Antibody Fv design against a MerR-type HTH protein

The starting design is an antibody Fv that has no well-defined predicted position on its target, an HTH MerR-type domain-containing protein from Candidatus Roizmanbacteria. All structures and effects on binding described here come from computation, not experiment.

Target sequence: MSDKPKNQPSVSLDNLPDLMTIKEVSHLLRVSPLTIKRWGKKGKLPAIRINSRGDRRYKKEVILRLLGEEKKEE

Starting design: VH: QVQLVQSGSELKKPGASVKVSCKASGYTFKNYEMHWVRQAPGQGLEWMGWIFVLNGKTTYADDFKGRFVFSLDTSVSTAYLQISSLKAEDTAVYYCARDNERIATVDYWGQGTLVTVSS VL: DIVMTQSPLSLPVTPGEPASISCKSSQSLYDDDLDENLLAWYLQKPGQSPQLLIYWASNRASGVPDRFSGSGSGTDFTLKISRVEAEDVGVYYCKQFQDLQAFGQGTKLEIK

Here is the predicted structure of the unmutated complex.
């Protein structure tokens, strides 16, 4: 049964870019960028490297899956 | 109300083994790394390494590669430190400590387990 | 490996007076992504487990009195206690978490 309030702003999840920066992920998940880097090394949250500098990007679909796992644990 | 409750003190002879437990409560166990820290009598804190609870992957500080083994039983939210072939120099208090994912460093500590190794 | 060096190693203080503890790292602890220094301070009171005082060089942990403050960046860090109280006795450790983990040697704060 849905308990969504009438006329509230949409959940920001629908406005996420397809590829997120480490800072965007940090803000959404409320974890530090250092934790996100550690999760990448341990396989929990793989990063995509998008340039010669090795800048990290994270797939929105993976982030949403992690958020769904947290909701199940509640 | 985060708690890390460690097993009781141990008195061992050289050459024996010991397994220290650290039972976690008050948080979702699989979301955090667990650190182990040693403190010999009258000495400072030594970081021994950590275990990534999600997949059991371990990292040991150089001085602790070998006889020291970290493990988990996620069904009872418990981390373990096993020390084999005990030496007198292993006499110390051993702490488990939780890494906080929001600040990326340790925030809560167990009460410590004294392991005494003597002839 | 990042080496952490604390000074002084022993710090006798009269209650009500300020105290200052230095911590130096062999490499920078600054993280560009976090825009913070990956340095924490811990207090171990006699007979107790360590407790977190300061994280990211200058942020007080929950429940830590405001007489404790941390400062510094890069390789040089300082913990200050503005007015030492009897309950502040113990050993203070800095810890880097930029590359693995490492504690300083500790600074024993005593009432003289």
């Amino acid at each position: 049964m849905s308990d969504k309030p009438k006329n509230q702003p949409s959940v920001s999840l629908d406005n996420l870019p397809d590829l997120m920066t480490i800072k965007e992920v940090s803000h959404l998940l409320r974890v530090s960028p250092l934790t996100i880097k550690r999760w990448g090394k341990k396989g929990k949250l793989p990063a995509i490297r998008i340039n010669s500098r090795g800048d990290r990007r994270y797939k929105k679909e993976v982030i949403l899956r992690l958020l769904g796992e947290e909701k199940k644990e509640e | 109300q985060v708690q890390l409750v460690q097993s009781g003190s141990e008195l061992k002879k050289p050459g024996a083994s010991v397994k220290v437990s650290c039972k976690a409560s008050g948080y979702t166990f699989k979301n955090y790394e667990m650190h182990w820290v040693r403190q010999a009598p009258g000495q400072g804190l030594e970081w021994m390494g950590w275990i990534f609870v999600l997949n059991g992957k371990t990292t040991y500080a150089d001085d602790f590669k070998g006889r020291f083994v970290f493990s988990l039983d996620t069904s009872v939210s418990t981390a373990y430190l096993q020390i084999s072939s005990l030496k007198a120099e292993d006499t110390a208090v051993y702490y488990c400590a939780r890494d906080n994912e929001r600040i990326a460093t340790v925030d809560y500590w167990g009460q410590g387990t004294l392991v005494t190794v003597s002839s | 490996d990042i080496v952490m060096t604390q000074s002084p190693l022993s710090l006798p203080v009269t209650p009500g007076e300020p105290a200052s503890i230095s911590c130096k790292s062999s490499q920078s602890l600054y993280d560009d992504d976090l825009d913070e220094n990956l340095l924490a301070w811990y207090l171990q009171k006699p007979g107790q487990s360590p407790q977190l005082l300061i994280y990211w060089a200058s942020n007080r942990a929950s429940g830590v009195p405001d007489r404790f403050s941390g400062s510094g960046s890069g390789t040089d860090f300082t913990l200050k206690i503005s007015r030492v109280e009897a309950e502040d006795v113990g050993v203070y450790y800095c810890k880097q978490f930029q590359d693995l983990q490492a504690f300083g040697q500790g600074t024993k704060l005593e009432i003289k």

Residues are numbered sequentially along each chain, not by an antibody scheme. Each trial is compared with the parent sequence, the best design up to that point.

Trial 1. Heavy R102→H/light L38→Y changes CDR-H3 and CDR-L1, where neither residue has defined contacts yet. On a quick pass, the pair seems to hurt predicted binding and is dropped. The Fv still finds no settled position, so contacts offer no explanation.

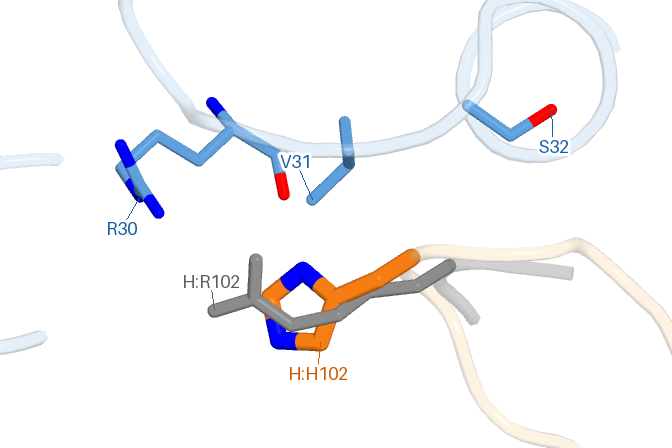
Heavy R102→H near target R30, V31 and S32, with the old side chain gray, the new one orange and target residues blue. Dashes in these pictures mark polar contacts in a single prediction; some don't hold up in repeat predictions, and the text doesn't count them.

Trial 2. Heavy T28→I/N55→S alters CDR-H1 and CDR-H2, again with no known partners. The mutations weaken modelled binding and are not kept. Placement remains uncertain, leaving the cause open.

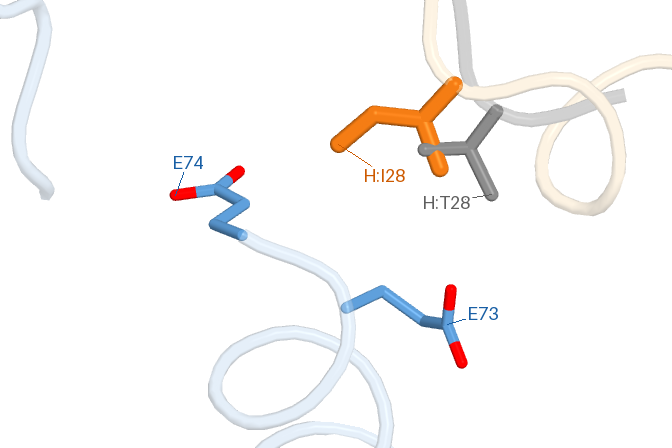
Heavy T28→I with target E73 and E74.

Trial 3. Heavy E101→L/light L34→A replaces an acid in CDR-H3 and shortens a side chain in CDR-L1, both without defined contacts. With these mutations, the complex is predicted to be far more stable, and this becomes the parent sequence. The Fv now settles on the target helix running from P33 to K42. Heavy L101 packs against target V31, T35 and W39, and its backbone hydrogen-bonds to target S32 and T35. Light A34 only grazes target P33. Leucine probably suits this largely nonpolar patch better than glutamate, though the trial cannot separate the two mutations.

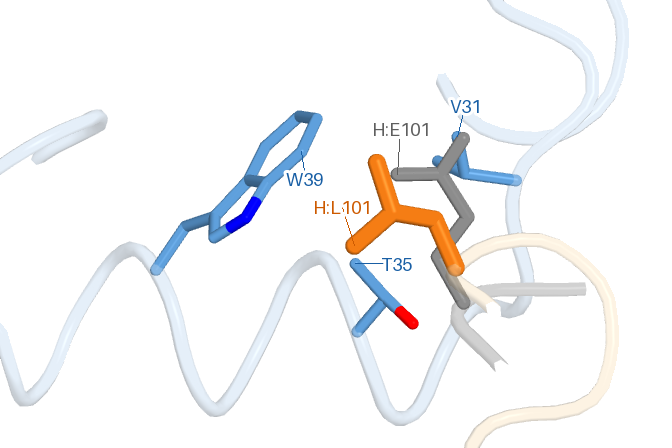
Heavy E101→L with target V31, T35 and W39.

Trial 4. Heavy L54→A/light D33→S shortens two contact residues. Heavy L54, in CDR-H2, lies against target K44. Light D33, in CDR-L1, touches target I22 and forms salt bridges with target K37 and R56. Predicted binding is reduced, and the parent sequence stays. Heavy A54 makes no lasting contact, light S33 offers only a hydrogen bond to target K37, and light D99 loses its salt bridge to target K41. The lost packing and charge pairing may both contribute.

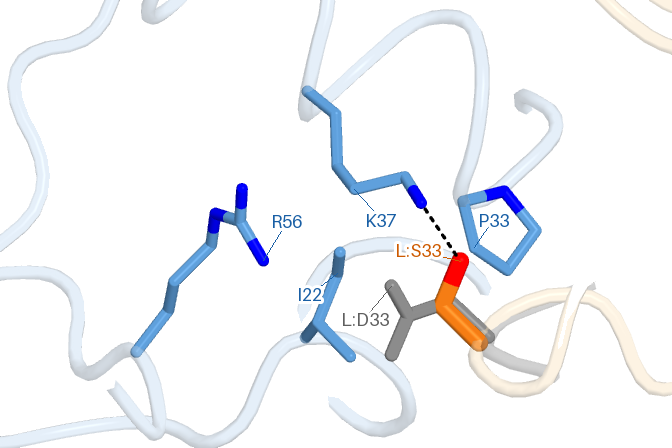
Light D33→S with target I22, P33, K37 and R56.

Trial 5. In heavy T59→G/light L38→R, the threonine has no regular partner, while the leucine rests on target L34. On this prediction, the pair would make binding much weaker, so it is dropped. The Fv loses its defined placement. Arginine plausibly fits badly against a leucine on a positively charged helix, and glycine may also loosen CDR-H2.

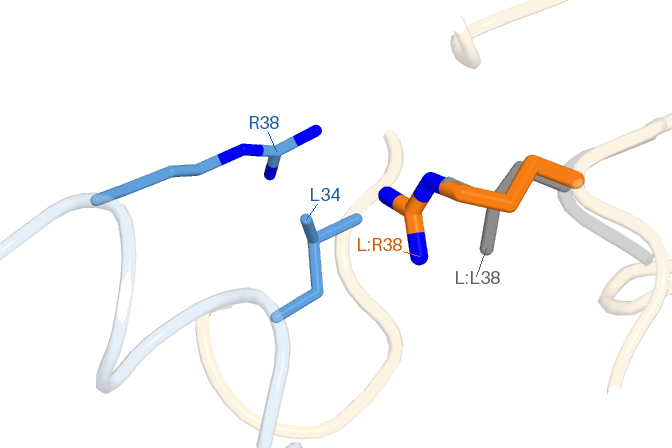
Light L38→R, overlaid on the earlier design's pose, with target L34 and R38.

Trial 6. Heavy E33→L/light D33→L removes two acids: the CDR-H1 glutamate that brushes target K42, and the aspartate paired with target K37 and R56. The modelled complex is much less stable, and neither mutation is kept. No reliable pose remains. Losing two negative charges opposite a basic surface is a possible cause.

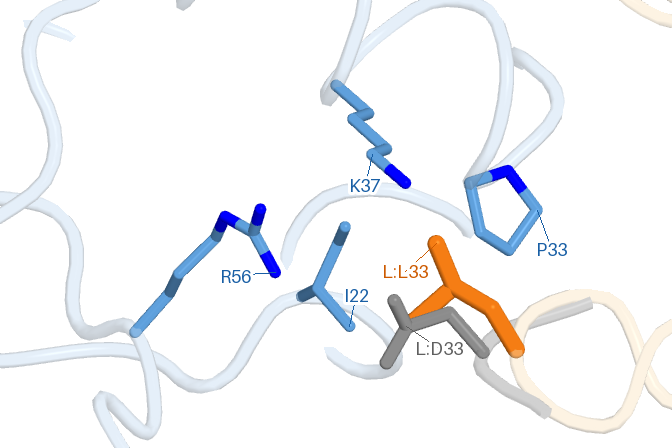
Light D33→L with target I22, P33, K37 and R56.

Trial 7. Light D33→E/A34→N lengthens that same aspartate and the alanine beside target P33. A first look suggests a severe loss of predicted binding, so the parent sequence stands. The pose is lost although the charge is preserved, which hints that size or shape matters in this stretch of CDR-L1.

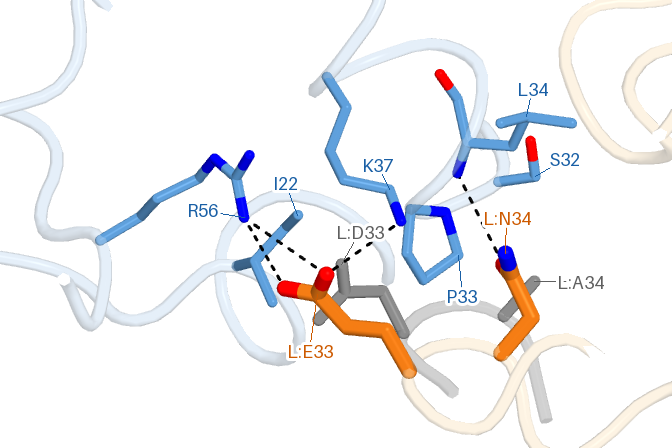
Light D33→E/A34→N with target I22, S32, P33, L34, K37 and R56.

Trial 8. Heavy F52→L/light D33→H changes the CDR-H2 ring lying against target W39, K42 and K44, along with the aspartate bridging target K37 and R56. The pair greatly weakens computed binding and is discarded. The Fv has no clear placement. Leucine may cover less of the target than the flat ring does, while histidine adds bulk and gives up the negative charge.

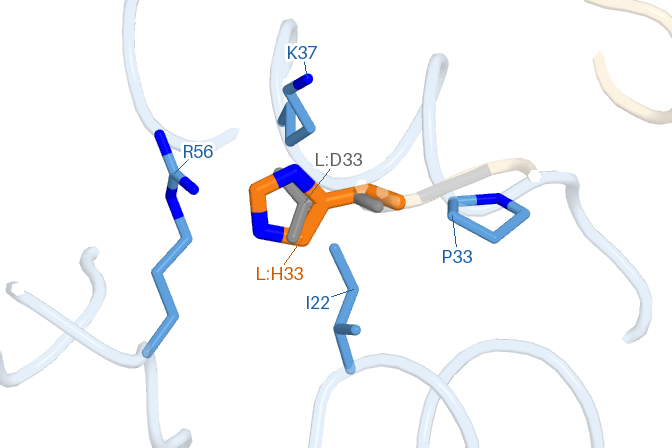
Light D33→H with target I22, P33, K37 and R56.

Trial 9. Heavy L101→N/light F97→Y involves the leucine on target V31, T35 and W39, and a CDR-L3 ring that contacts target L34 and hydrogen-bonds through its backbone to target R38. The resulting complex is expected to be less stable, and the parent sequence stays. Light Y97 keeps its contacts. Heavy N101 keeps the backbone bonds but no longer reaches target W39, and heavy F52 shifts from target K44 to R38. Poorer nonpolar packing at heavy 101 is the likelier cause.

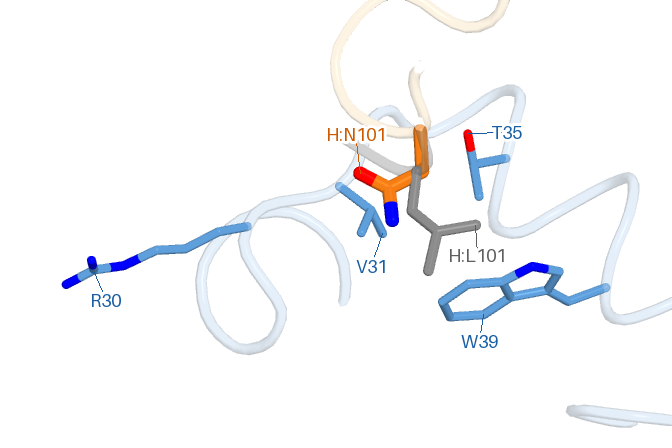
Heavy L101→N with target R30, V31, T35 and W39.

Trial 10. Heavy N31→K/A104→E replaces a CDR-H1 asparagine hydrogen-bonded to target E73, and a CDR-H3 alanine that touches target L34 and bonds to target R38 through its backbone. Predicted binding is sharply reduced, and the pair is dropped. The pose dissolves, even though each new charge could complement a nearby target residue. Glutamate may be too large where the loop runs so close to the helix.

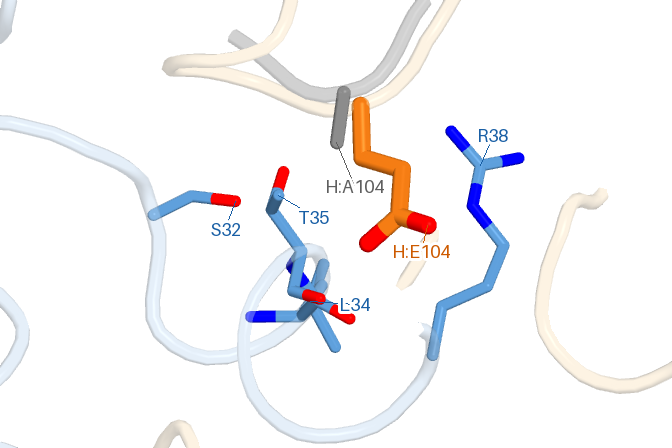
Heavy A104→E with target S32, L34, T35 and R38.

Trial 11. Heavy L54→Y/light A34→D changes the leucine on target K44 and the alanine skimming target P33. By this prediction, binding would be about the same, so the parent sequence is retained. Heavy Y54 still lies against target K44. Light D34 packs against target P33 and hydrogen-bonds to the backbone of target L34. Aspartate often suits the exposed amides at the start of a helix, but the pair brings no net gain.

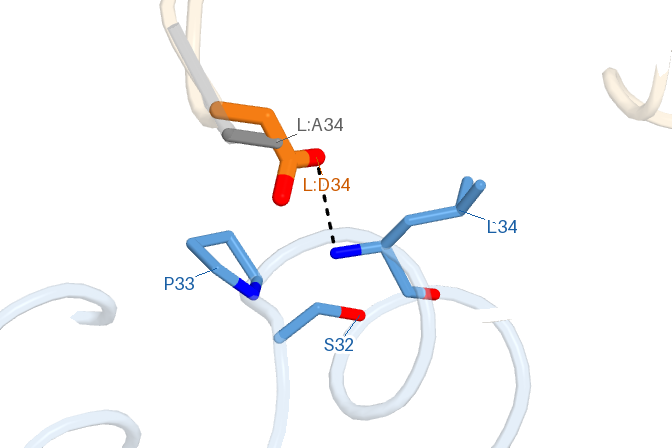
Light A34→D with target S32, P33 and L34.

Trial 12. Heavy A104→G/light D33→V removes the methyl group touching target L34 and the acid paired with target K37 and R56. The predicted complex is more stable, and this becomes the parent sequence. Heavy G104 keeps the backbone bond to target R38, and light V33 packs against target P33 and K37. Heavy K57 gains a hydrogen bond to the backbone of target K42, and the heavy L101 backbone adds one to target S32. The salt bridges at light 33 are therefore dispensable here. Compact packing by valine, a closer approach allowed by glycine, or both may account for the gain.

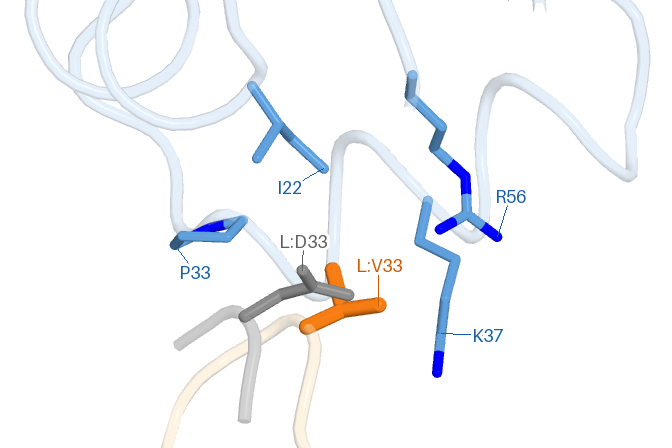
Light D33→V with target I22, P33, K37 and R56.

Trial 13. Heavy F52→E/light A34→T swaps the ring on target W39, K42 and K44, and the alanine lightly touching target P33 and L34. At a glance, the pair seems to hurt modelled binding badly, and it is not kept. No dependable pose survives. As in trial 8, loss of the ring is suspect: the target lysines may favor a flat surface for their carbon chains over an opposite charge.

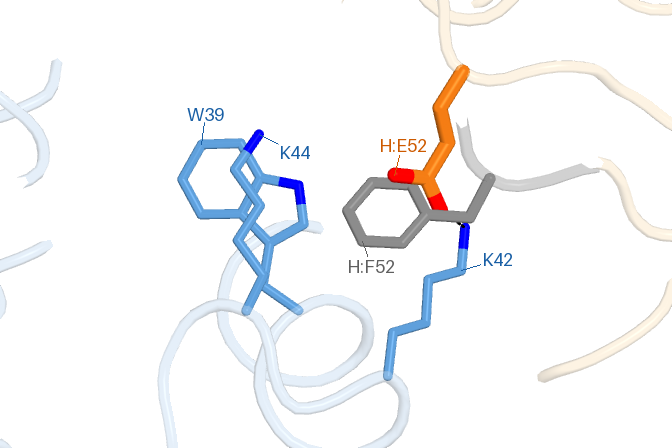
Heavy F52→E with target W39, K42 and K44.

Trial 14. Heavy W50→S/light A34→K changes a CDR-H2 tryptophan resting on target R38 and K42, plus the same alanine by target P33 and L34. The mutations strongly weaken predicted binding and are discarded. Placement again becomes uncertain. Serine probably leaves a gap, and lysine brings positive charge to the start of a helix, where it is generally unfavorable.

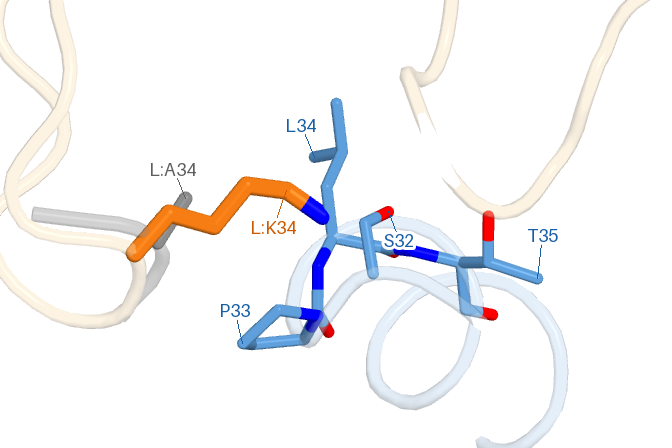
Light A34→K, overlaid on the earlier design's pose, with target S32, P33, L34 and T35.

Trial 15. Heavy T105→D/D107→E alters two CDR-H3 residues with no consistent target contact. With both in place, the complex is expected to be more stable, and this becomes the parent sequence. Neither new residue gains a steady contact, while heavy K57 moves its hydrogen bond from the backbone of target K42 to that of K41. The contacts do not explain the gain, which might reflect loop shape or extra negative charge near a basic target.

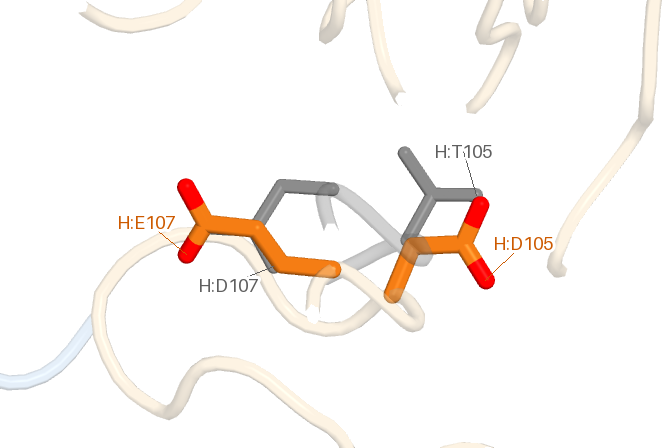
Heavy T105→D/D107→E, with no target residue close enough to be drawn.

Trial 16. Heavy L54→I/light V33→Y changes the leucine on target K44 and the valine on target P33 and K37. Computed binding is greatly reduced, and the parent sequence stays. The pose is lost. Tyrosine may be too bulky, since leucine, glutamate and histidine at light 33 also accompany lost poses, but the branching of heavy I54 could contribute too.

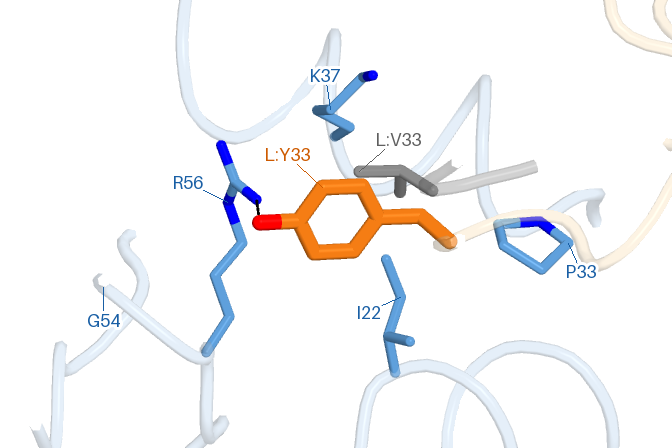
Light V33→Y with target I22, P33, K37, G54 and R56.

The best design overall comes from trial 15 and carries heavy E101→L/A104→G/T105→D/D107→E and light D33→V/L34→A. It is predicted to bind far better than the starting design, with moderate confidence in the interface.

Final design: VH: QVQLVQSGSELKKPGASVKVSCKASGYTFKNYEMHWVRQAPGQGLEWMGWIFVLNGKTTYADDFKGRFVFSLDTSVSTAYLQISSLKAEDTAVYYCARDNLRIGDVEYWGQGTLVTVSS VL: DIVMTQSPLSLPVTPGEPASISCKSSQSLYDDVADENLLAWYLQKPGQSPQLLIYWASNRASGVPDRFSGSGSGTDFTLKISRVEAEDVGVYYCKQFQDLQAFGQGTKLEIK

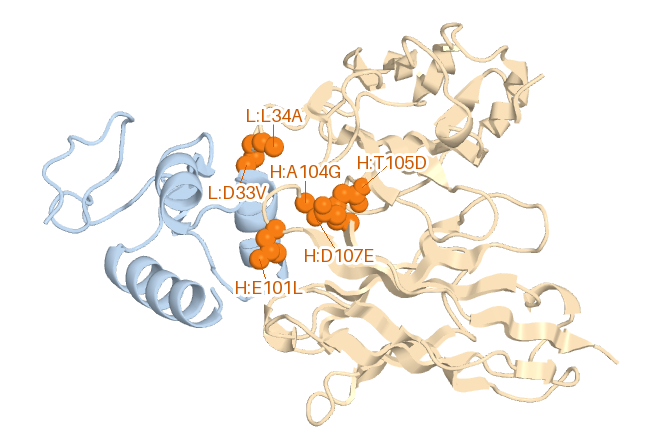
The whole final complex, with the target pale blue, the binder pale orange and side chains that differ from the start as orange spheres.

The predictions favor a binder that combines nonpolar packing with acids along the target's basic P33–K42 helix. Heavy L101 covers target V31, T35 and W39, while light L38 and F97 cover target L34. Heavy W50 and F52 supply rings for target K42, and heavy F52 and L54 meet target K44, where tyrosine at heavy 54 also appears tolerated. The backbones of heavy G104 and light F97 and Q98 hydrogen-bond to target R38. Salt bridges join light D31 to target K37, light D99 to target R38 and K41, and heavy E33 to target K42. At the edge, heavy T28 and N31 meet target E73.

The models also favor compact residues close to the helix: glycine at heavy 104, valine at light 33, and alanine or aspartate at light 34, where size alone does not explain the pattern. They disfavor bulk at light 33 or heavy 104, a polar side chain at heavy 101, loss of the CDR-H2 rings, and positive charge at light 34 or 38. Because every trial pairs two mutations, these preferences for single positions remain inferences.